Target, a response regulator from Pseudomonas: MTDLVPASATSPPNVLIVEDESMIRELLTLYLEDWGACVTAVASADEGRDEILSRNWSLLLSDVQTPGVLNGVDLAWITSQQKPQTRIIVMSGYYEFAGRVLPEGAVFLPKPWPLTRLNEIITGELAKAVKVECTLAK

Starting antibody Fv: VH: QVQLVQSGAEVKKPGASVKVSCKAFGYTFTNYQIHWVRQAPGQGLEWVGWIFPIDGGTNYAQKFQGRVTMTRDTSISTAYMELSRLRSDDTAVYYCARFDAAYLAFDIWGQGTMVTVSS VL: DIQMTQSPSSVSASVGDRVTIACRASESIKKNLNWYQQRPGKAPQLLIYAADKLQSGVPSRFSGSGSGTDFTLTINSLQPEDFATYYCQQVYQYPLTFGGGTKLEIK

A model of the two together, with the target as the first chain:
Amino acid sequence: MTDLVPASATSPPNVLIVEDESMIRELLTLYLEDWGACVTAVASADEGRDEILSRNWSLLLSDVQTPGVLNGVDLAWITSQQKPQTRIIVMSGYYEFAGRVLPEGAVFLPKPWPLTRLNEIITGELAKAVKVECTLAK
Amino acid sequence: QVQLVQSGAEVKKPGASVKVSCKAFGYTFTNYQIHWVRQAPGQGLEWVGWIFPIDGGTNYAQKFQGRVTMTRDTSISTAYMELSRLRSDDTAVYYCARFDAAYLAFDIWGQGTMVTVSS
Amino acid sequence: DIQMTQSPSSVSASVGDRVTIACRASESIKKNLNWYQQRPGKAPQLLIYAADKLQSGVPSRFSGSGSGTDFTLTINSLQPEDFATYYCQQVYQYPLTFGGGTKLEIK
């Protein structure tokens, strides 16, 4: 993995957010855009699967419980298998997560998450991420 | 070469339990959910639930909650479905199927296990 | 629960005929629909996923179409091995549900 250009100037990370609550989805989108990421946000892990399969990502940030047949843990495993370079953060209440195991290297972010915790985890994961060029939409 | 092989037919009395096995060959067992689907004689297909072998997570159709338990043994690449408090309308062929979550489909099926519940 | 309704319940046709089988969902399932073939005494086999995509190894005489609530399986130029029961399945929400089946018989 080689950067062809300086990361801060021309290679914003490409981030996928999966969150079914629209207000939280908007908050996370605005936060990550202010951080400097290219953000795609969807409401379900089923939609998240379509996005994971269609292109490359620096980071997946997914809630566990979403509408449809996949949950965020399923999506984490699909991502680890199909896009092994993508960093993975899974957000969950402890009860939603009980008895499930994440892929190696994936990070669990328990709800409720204070902004400082969110910032620490996202910044740490993006520092590890392979640079994935995004095309900024107008 | 990729296949699922199930245990043999079972005859049970009402009130008993049955445990059907499903052994995976030719692929990484822990990468795919195993779903269970049953088919009563002359009838259509009915979804029972799934287990994800990597972590043992399960999801059961509400109709079977409290009577079905799905487990797995990753050391022998085998999934199990146990159905308790059997009644005559549980008589069916029970299939295991591999679910490919990347395509949302059952791409490999076991040969089926006939479970007959009769007094 | 999403009900899947197949029609017809059975159809008689000759080798070489074109057959269409309909599947209707009780609410929109987008393109999250699969088709399976089940020969007598055998397990189902995947034919089509995502409404219109052929599974590897399935002959091109099979095709699927549709989105939302209305879906069609088409078999062009029937062959002797195509006489079986066909099931649609939604994979949009739990519980996963199947249509009642369409039995395709030789005329």

The site on the target combined helical residues (Asp46, Arg49, Leu53, Asp74, Trp77, Ile78, Gln81 and Gln82) with two loop segments, Gly68 to Leu70 and Gly99 to Val101. Antibody residues are marked heavy or light and numbered sequentially along each chain; residues with neither mark belong to the target. Nothing was measured: the structures were computed, and every statement about binding was inferred from them.

In the starting model, heavy Phe52 and heavy Ile54 of CDR-H2 lay against Trp77, while heavy Asp55 engaged Arg100 and Val101. CDR-H3 covered Arg49, Leu53, Val69, Leu70 and Ile78. Heavy Asn31 met Gln81, and light Tyr94 met Val69. Each design was built on the parent, meaning the best design up to that point.

Design 1 carried heavy F52Y/A102Q. In the parent, heavy Phe52 in CDR-H2 rested on Trp77, and heavy Ala102 in CDR-H3 touched Leu53. In the presence of F52Y/A102Q, predicted binding to the target appeared diminished, and the parent was kept.

The tyrosine still rested on Trp77. The glutamine touched Leu53 and Gln82, and its backbone formed a hydrogen bond to Arg49, so the contacts alone did not explain the decline. Placing polar groups against hydrophobic side chains may have carried a cost, but either change could have been responsible.

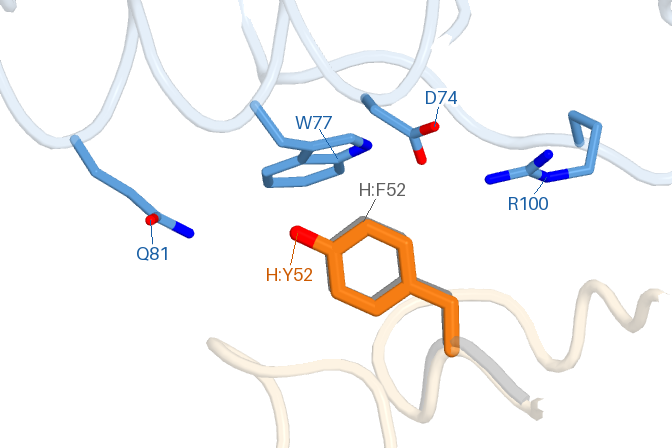
Heavy F52Y, with the old side chain in gray, the new one in orange, and target Asp74, Trp77, Gln81 and Arg100 in blue. These views use one predicted model apiece and draw its polar contacts as dashes; the text goes by what most predictions agree on, which may be fewer bonds.

Design 2 combined heavy Q33G with light Y92H. Heavy Gln33 in CDR-H1 had only grazed Asp74, and light Tyr92 in CDR-L3 had made marginal contact with Asp46, Gly68 and Val69. With both changes made, the prediction was that binding was likely to be far poorer, and neither was retained.

The antibody could no longer be placed on the target with confidence, leaving no new contacts to interpret. Glycine removes the side chain and frees the backbone, which might have unsettled CDR-H1, although this design could not separate that effect from the histidine's.

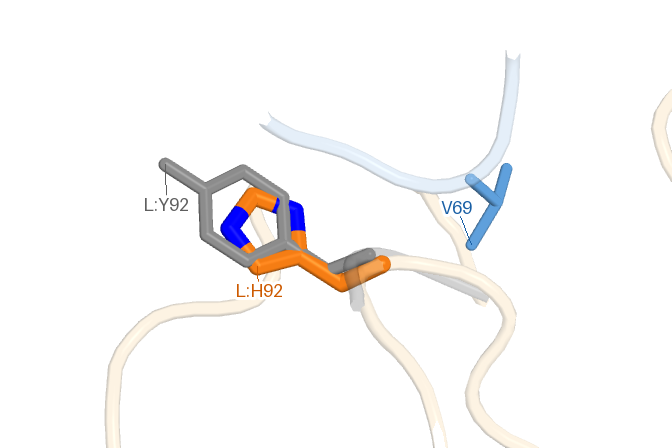
Light Y92H, shown with target Val69.

Design 3 made the single change heavy Q33K, replacing the glutamine that lay at the edge of contact with Asp74. When we introduced Q33K, what we saw was tighter predicted binding, and this design became the parent.

Heavy Lys33 formed a salt bridge with Asp74. Elsewhere, the backbone of heavy Ala102 gained a hydrogen bond to Arg49, and heavy Leu104 lost its contact with Val69. The salt bridge was the likeliest source of the gain: lysine's long, flexible side chain brought a positive charge to a carboxylate that neutral glutamine had hardly engaged.

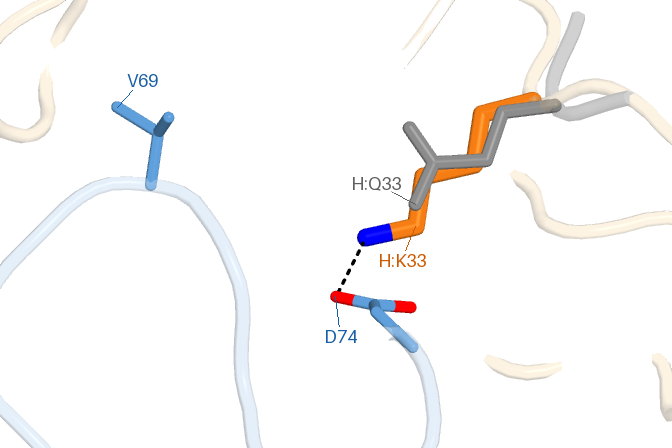
Heavy Q33K, shown with target Val69 and Asp74.

Design 4 paired heavy L104E with light Y94F. Heavy Leu104 in CDR-H3 had leaned on Arg49 and Leu70. Light Tyr94 in CDR-L3 had lain against Val69 and hydrogen-bonded to its backbone. In the presence of these changes, modelled binding appeared greatly diminished, so the parent stood.

The antibody shifted on the target. The glutamate touched Arg49, Val69 and Leu70 and formed a salt bridge with Arg49, but it also came close to the like charge of Asp46. The phenylalanine stayed against Val69 but, lacking a hydroxyl, lost the hydrogen bond. Charge repulsion, the missing bond or both may have outweighed the new salt bridge.

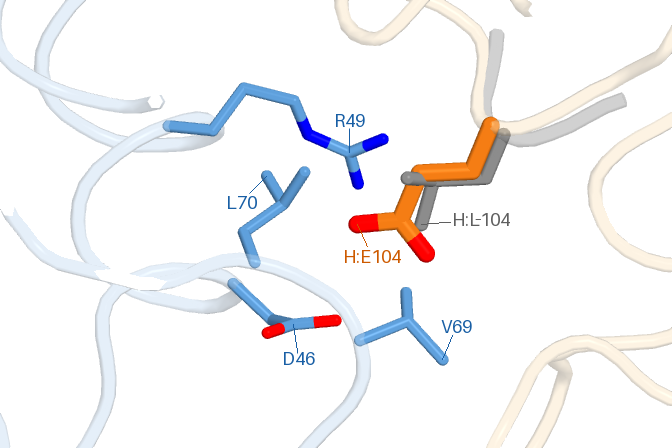
Heavy L104E, shown with target Asp46, Arg49, Val69 and Leu70.

Design 5 carried light Y92A, removing an aromatic ring that had only brushed Asp46, Gly68 and Val69. With Y92A made, binding was expected to be comparable, and the change was not carried forward.

The alanine had the same faint contacts. A hydrogen bond from the backbone of heavy Ala101 to Arg49 disappeared without evident cost. The ring at light position 92 therefore seemed to contribute little, which cast more suspicion on heavy Q33G in design 2 without clearing the histidine.

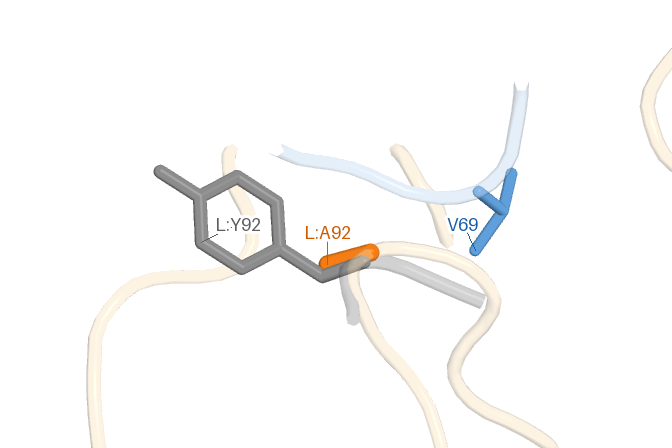
Light Y92A, shown with target Val69.

Design 6 carried heavy N31D/I54F. In this parent, heavy Asn31 in CDR-H1 scarcely reached Gln81, while heavy Ile54 in CDR-H2 sat against Trp77. When we introduced N31D/I54F, the prediction showed much looser binding, and the pair was dropped.

The backbone of the aspartate hydrogen-bonded to Gln81, and the phenylalanine touched both Trp77 and Val101. Nothing in those contacts accounted for so large a loss. The ring may have been too bulky beside Trp77, or the added negative charge may have been unfavorable; neither change was tried alone.

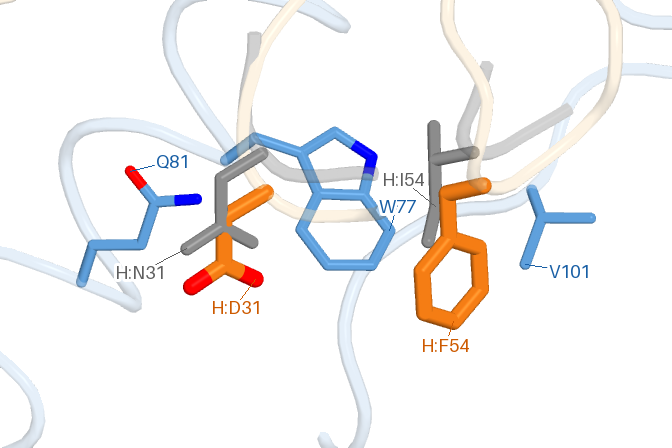
Heavy N31D/I54F, shown with target Trp77, Gln81 and Val101.

Design 7 made the change light Y92M, again replacing the tyrosine that skimmed Asp46, Gly68 and Val69. In the presence of Y92M, computed binding appeared essentially unaffected, and the parent remained.

Despite its length and flexibility, the methionine engaged those residues no more closely. Aromatic, small and flexible side chains had now fared alike, suggesting that this position lay on the fringe of the interface.

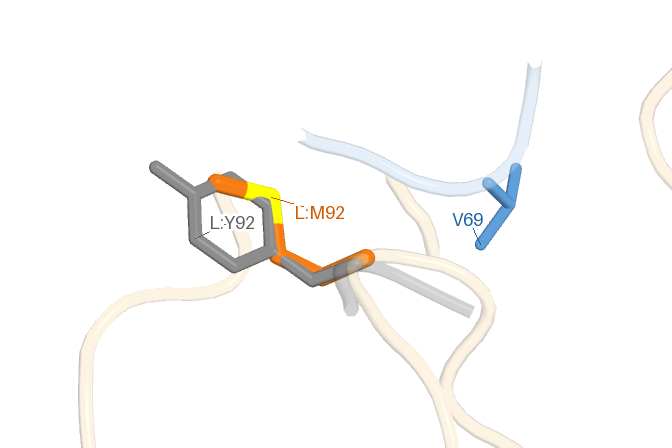
Light Y92M, shown with target Val69.

Design 8 carried heavy D55N in CDR-H2. Heavy Asp55 had pressed against Arg100 and Val101, forming a salt bridge with the arginine and a hydrogen bond to the valine's backbone. With D55N made, binding was predicted to be far poorer, and the aspartate was kept.

The asparagine made only glancing contact with Gly99, Arg100 and Val101, and the backbone of heavy Ala101 lost its hydrogen bond to Arg49. Because asparagine is nearly the same size as aspartate but neutral, the result pointed to the negative charge as the feature that held this target loop.

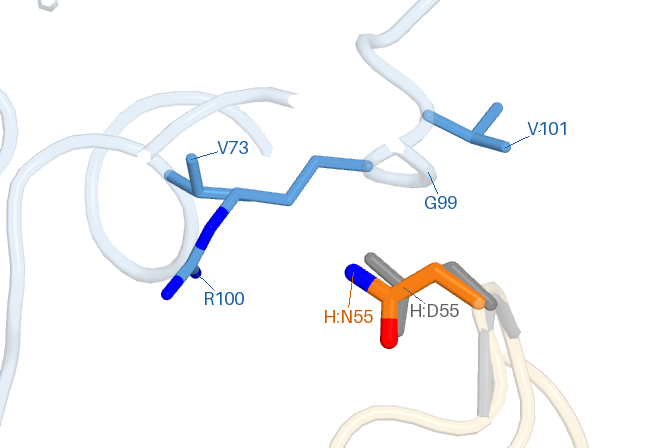
Heavy D55N, shown with target Val73, Gly99, Arg100 and Val101.

Design 9 carried heavy L104F, enlarging the leucine that rested on Arg49 and Leu70. When we introduced L104F, what we saw in the model was looser binding, so the parent was retained.

The phenylalanine reached Asp46 and Val69 as well as Arg49 and Leu70. However, heavy Asp55 lost both its packing against Val101 and its hydrogen bond to that residue's backbone. The larger ring probably gained its local contacts at the expense of the fit of CDR-H2.

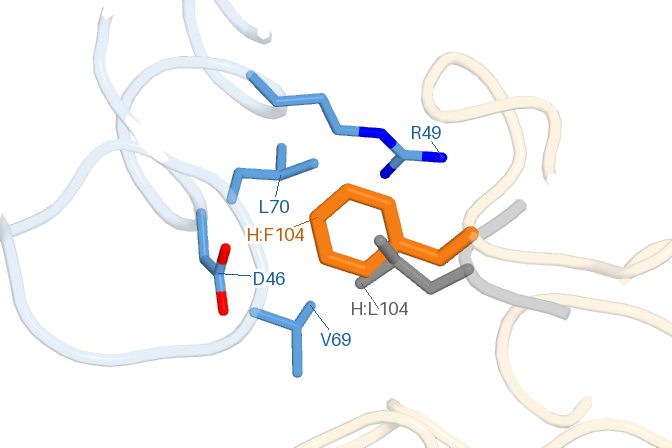
Heavy L104F, shown with target Asp46, Arg49, Val69 and Leu70.

Design 10 carried heavy A101M in CDR-H3. Heavy Ala101 had touched Ile78, and its backbone had hydrogen-bonded to Arg49. In the presence of A101M, predicted binding appeared enhanced, and the design, now heavy Q33K/A101M, became the parent.

The methionine lay across Leu70, Asp74 and Ile78, although the backbone bond from this position to Arg49 was gone. Its flexible, nonpolar side chain likely filled space between Leu70 and Ile78 that a methyl group could not reach, burying more hydrophobic surface.

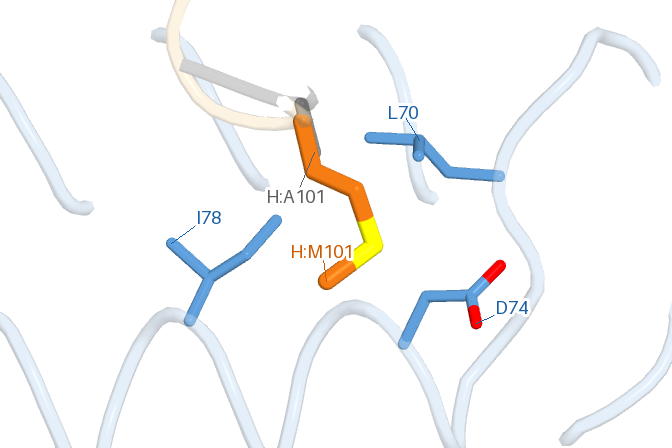
Heavy A101M, shown with target Leu70, Asp74 and Ile78.

Design 11 made the change heavy N31R, at the asparagine that only just reached Gln81. With N31R made, modelled binding was likely to be comparable, and the parent stayed in place.

The arginine settled against Gln81, and heavy Ile54 picked up a contact with Val101. These additions may have been too peripheral to matter, or may have been offset by the cost of ordering a long side chain.

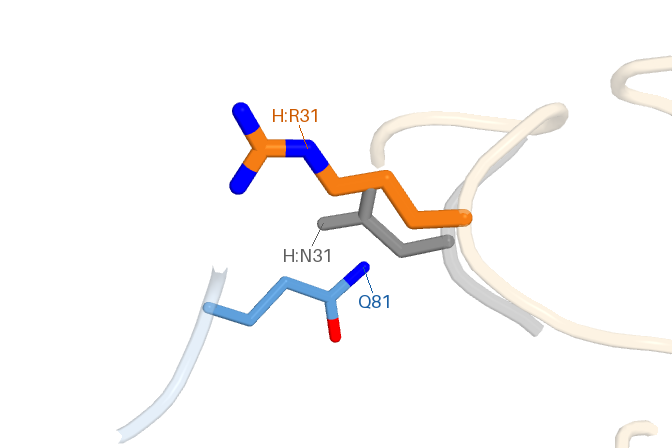
Heavy N31R, shown with target Gln81.

Design 12 carried heavy N31Q, lengthening by one methylene the amide side chain that grazed Gln81. When we introduced N31Q, predicted binding held steady, and the change was not adopted.

The glutamine touched Gln81 as lightly as the asparagine had. With asparagine, arginine and glutamine faring about equally, the interface seemed to depend little on this side chain, though the aspartate of design 6 remained an open question.

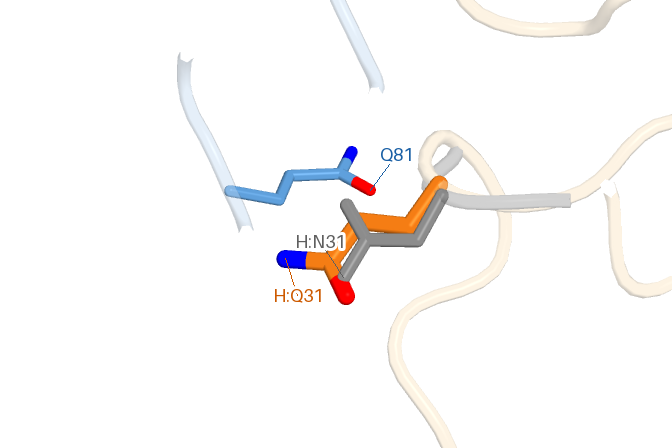
Heavy N31Q, shown with target Gln81.

Design 13 carried heavy D55I, putting a branched hydrophobic residue in place of the aspartate that paired with Arg100 and bonded to the backbone of Val101. In the presence of D55I, computed binding appeared sharply diminished, and the parent was kept.

The isoleucine retained contact with Val101 but could form neither the salt bridge nor the hydrogen bond. Together with D55N, this suggested that neither a neutral polar group nor hydrophobic packing could stand in for the carboxylate.

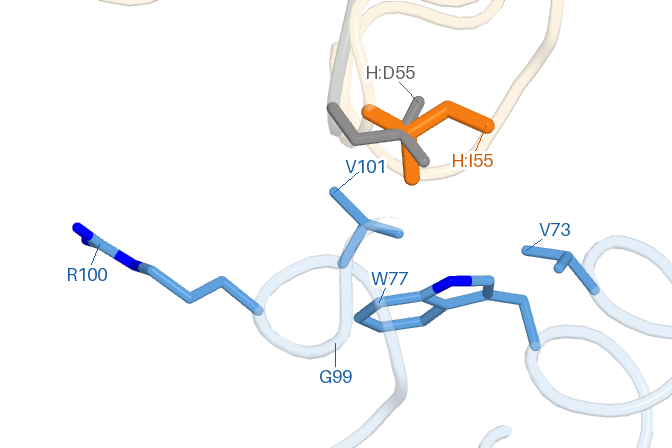
Heavy D55I, shown with target Val73, Trp77, Gly99, Arg100 and Val101.

Design 14 carried heavy K33F/F52Y. Heavy Lys33 had formed the salt bridge with Asp74, and heavy Phe52 had lain against Trp77. With K33F/F52Y made, binding was expected to be much poorer, and both changes were discarded.

Heavy Phe33 touched Asp74 but offered it no countercharge, and heavy Met101 lost its own contact with Asp74. Heavy Tyr52 stayed on Trp77. Loss of the salt bridge was a plausible cause, given design 3, but F52Y had also been part of the decline in design 1 and may have contributed.

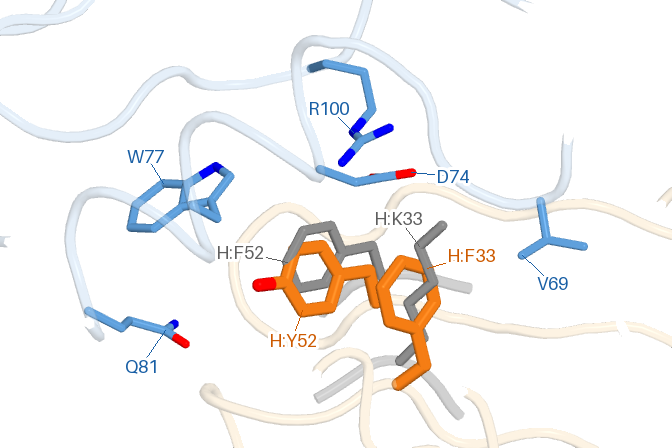
Heavy K33F/F52Y, shown with target Val69, Asp74, Trp77, Gln81 and Arg100.

Design 15 carried heavy I54V/G57A, both in CDR-H2. Heavy Ile54 had rested on Trp77, and heavy Gly57 had hardly reached Arg100. When we introduced I54V/G57A, what we saw was tighter predicted binding, and this design became the parent.

The valine kept the Trp77 contact with a smaller side chain, while the alanine now lay against Arg100. The added methyl group may have supplied packing and stiffened the loop, and the valine may have eased the fit beside Trp77. Since the changes came together, neither could be credited alone.

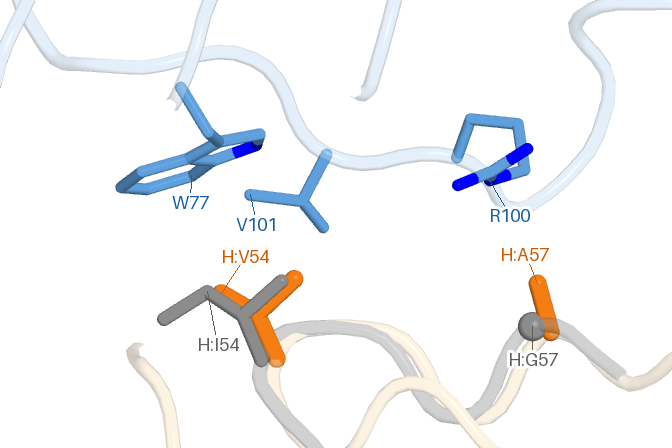
Heavy I54V/G57A, shown with target Trp77, Arg100 and Val101.

The best design overall was design 15, which carried heavy Q33K/I54V/G57A/A101M and an unchanged light chain. It was predicted to bind far better than the starting antibody, and its interface was modelled with confidence.

Final Fv: VH: QVQLVQSGAEVKKPGASVKVSCKAFGYTFTNYKIHWVRQAPGQGLEWVGWIFPVDGATNYAQKFQGRVTMTRDTSISTAYMELSRLRSDDTAVYYCARFDMAYLAFDIWGQGTMVTVSS VL: DIQMTQSPSSVSASVGDRVTIACRASESIKKNLNWYQQRPGKAPQLLIYAADKLQSGVPSRFSGSGSGTDFTLTINSLQPEDFATYYCQQVYQYPLTFGGGTKLEIK

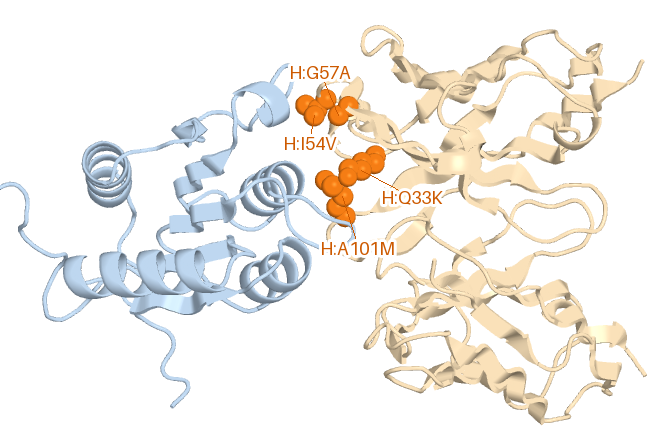
The whole final complex, with the target in pale blue, the antibody in pale orange and the side chains that differ from the start as orange spheres.

Taken together, the predictions favored a binder that answered two target charges, with lysine at heavy 33 for Asp74 and aspartate at heavy 55 for Arg100 and the backbone of Val101. Around these they favored nonpolar side chains of the appropriate size: methionine at heavy 101 across Leu70 and Ile78, leucine at heavy 104 on Arg49 and Leu70, phenylalanine at heavy 52 on Trp77, and the combination of valine at heavy 54 and alanine at heavy 57 against Trp77 and Arg100. The best model also kept hydrogen bonds from light Tyr94 to the backbone of Val69 and from the backbone of heavy Ala102 to Arg49. Single changes at heavy 31 and light 92 made little difference.

The predictions disfavored removing the charge at heavy 55 and enlarging heavy 104 to phenylalanine. Glycine or phenylalanine at heavy 33 and glutamate at heavy 104, near Asp46, also looked worth avoiding, though they were seen only in paired changes. The same caution applied to heavy N31D, F52Y, I54F and A102Q and to light Y92H and Y94F. Additional contacts did not reliably improve predicted binding, and the favored designs added them while keeping both salt bridges and the hydrogen bond to Val101 intact.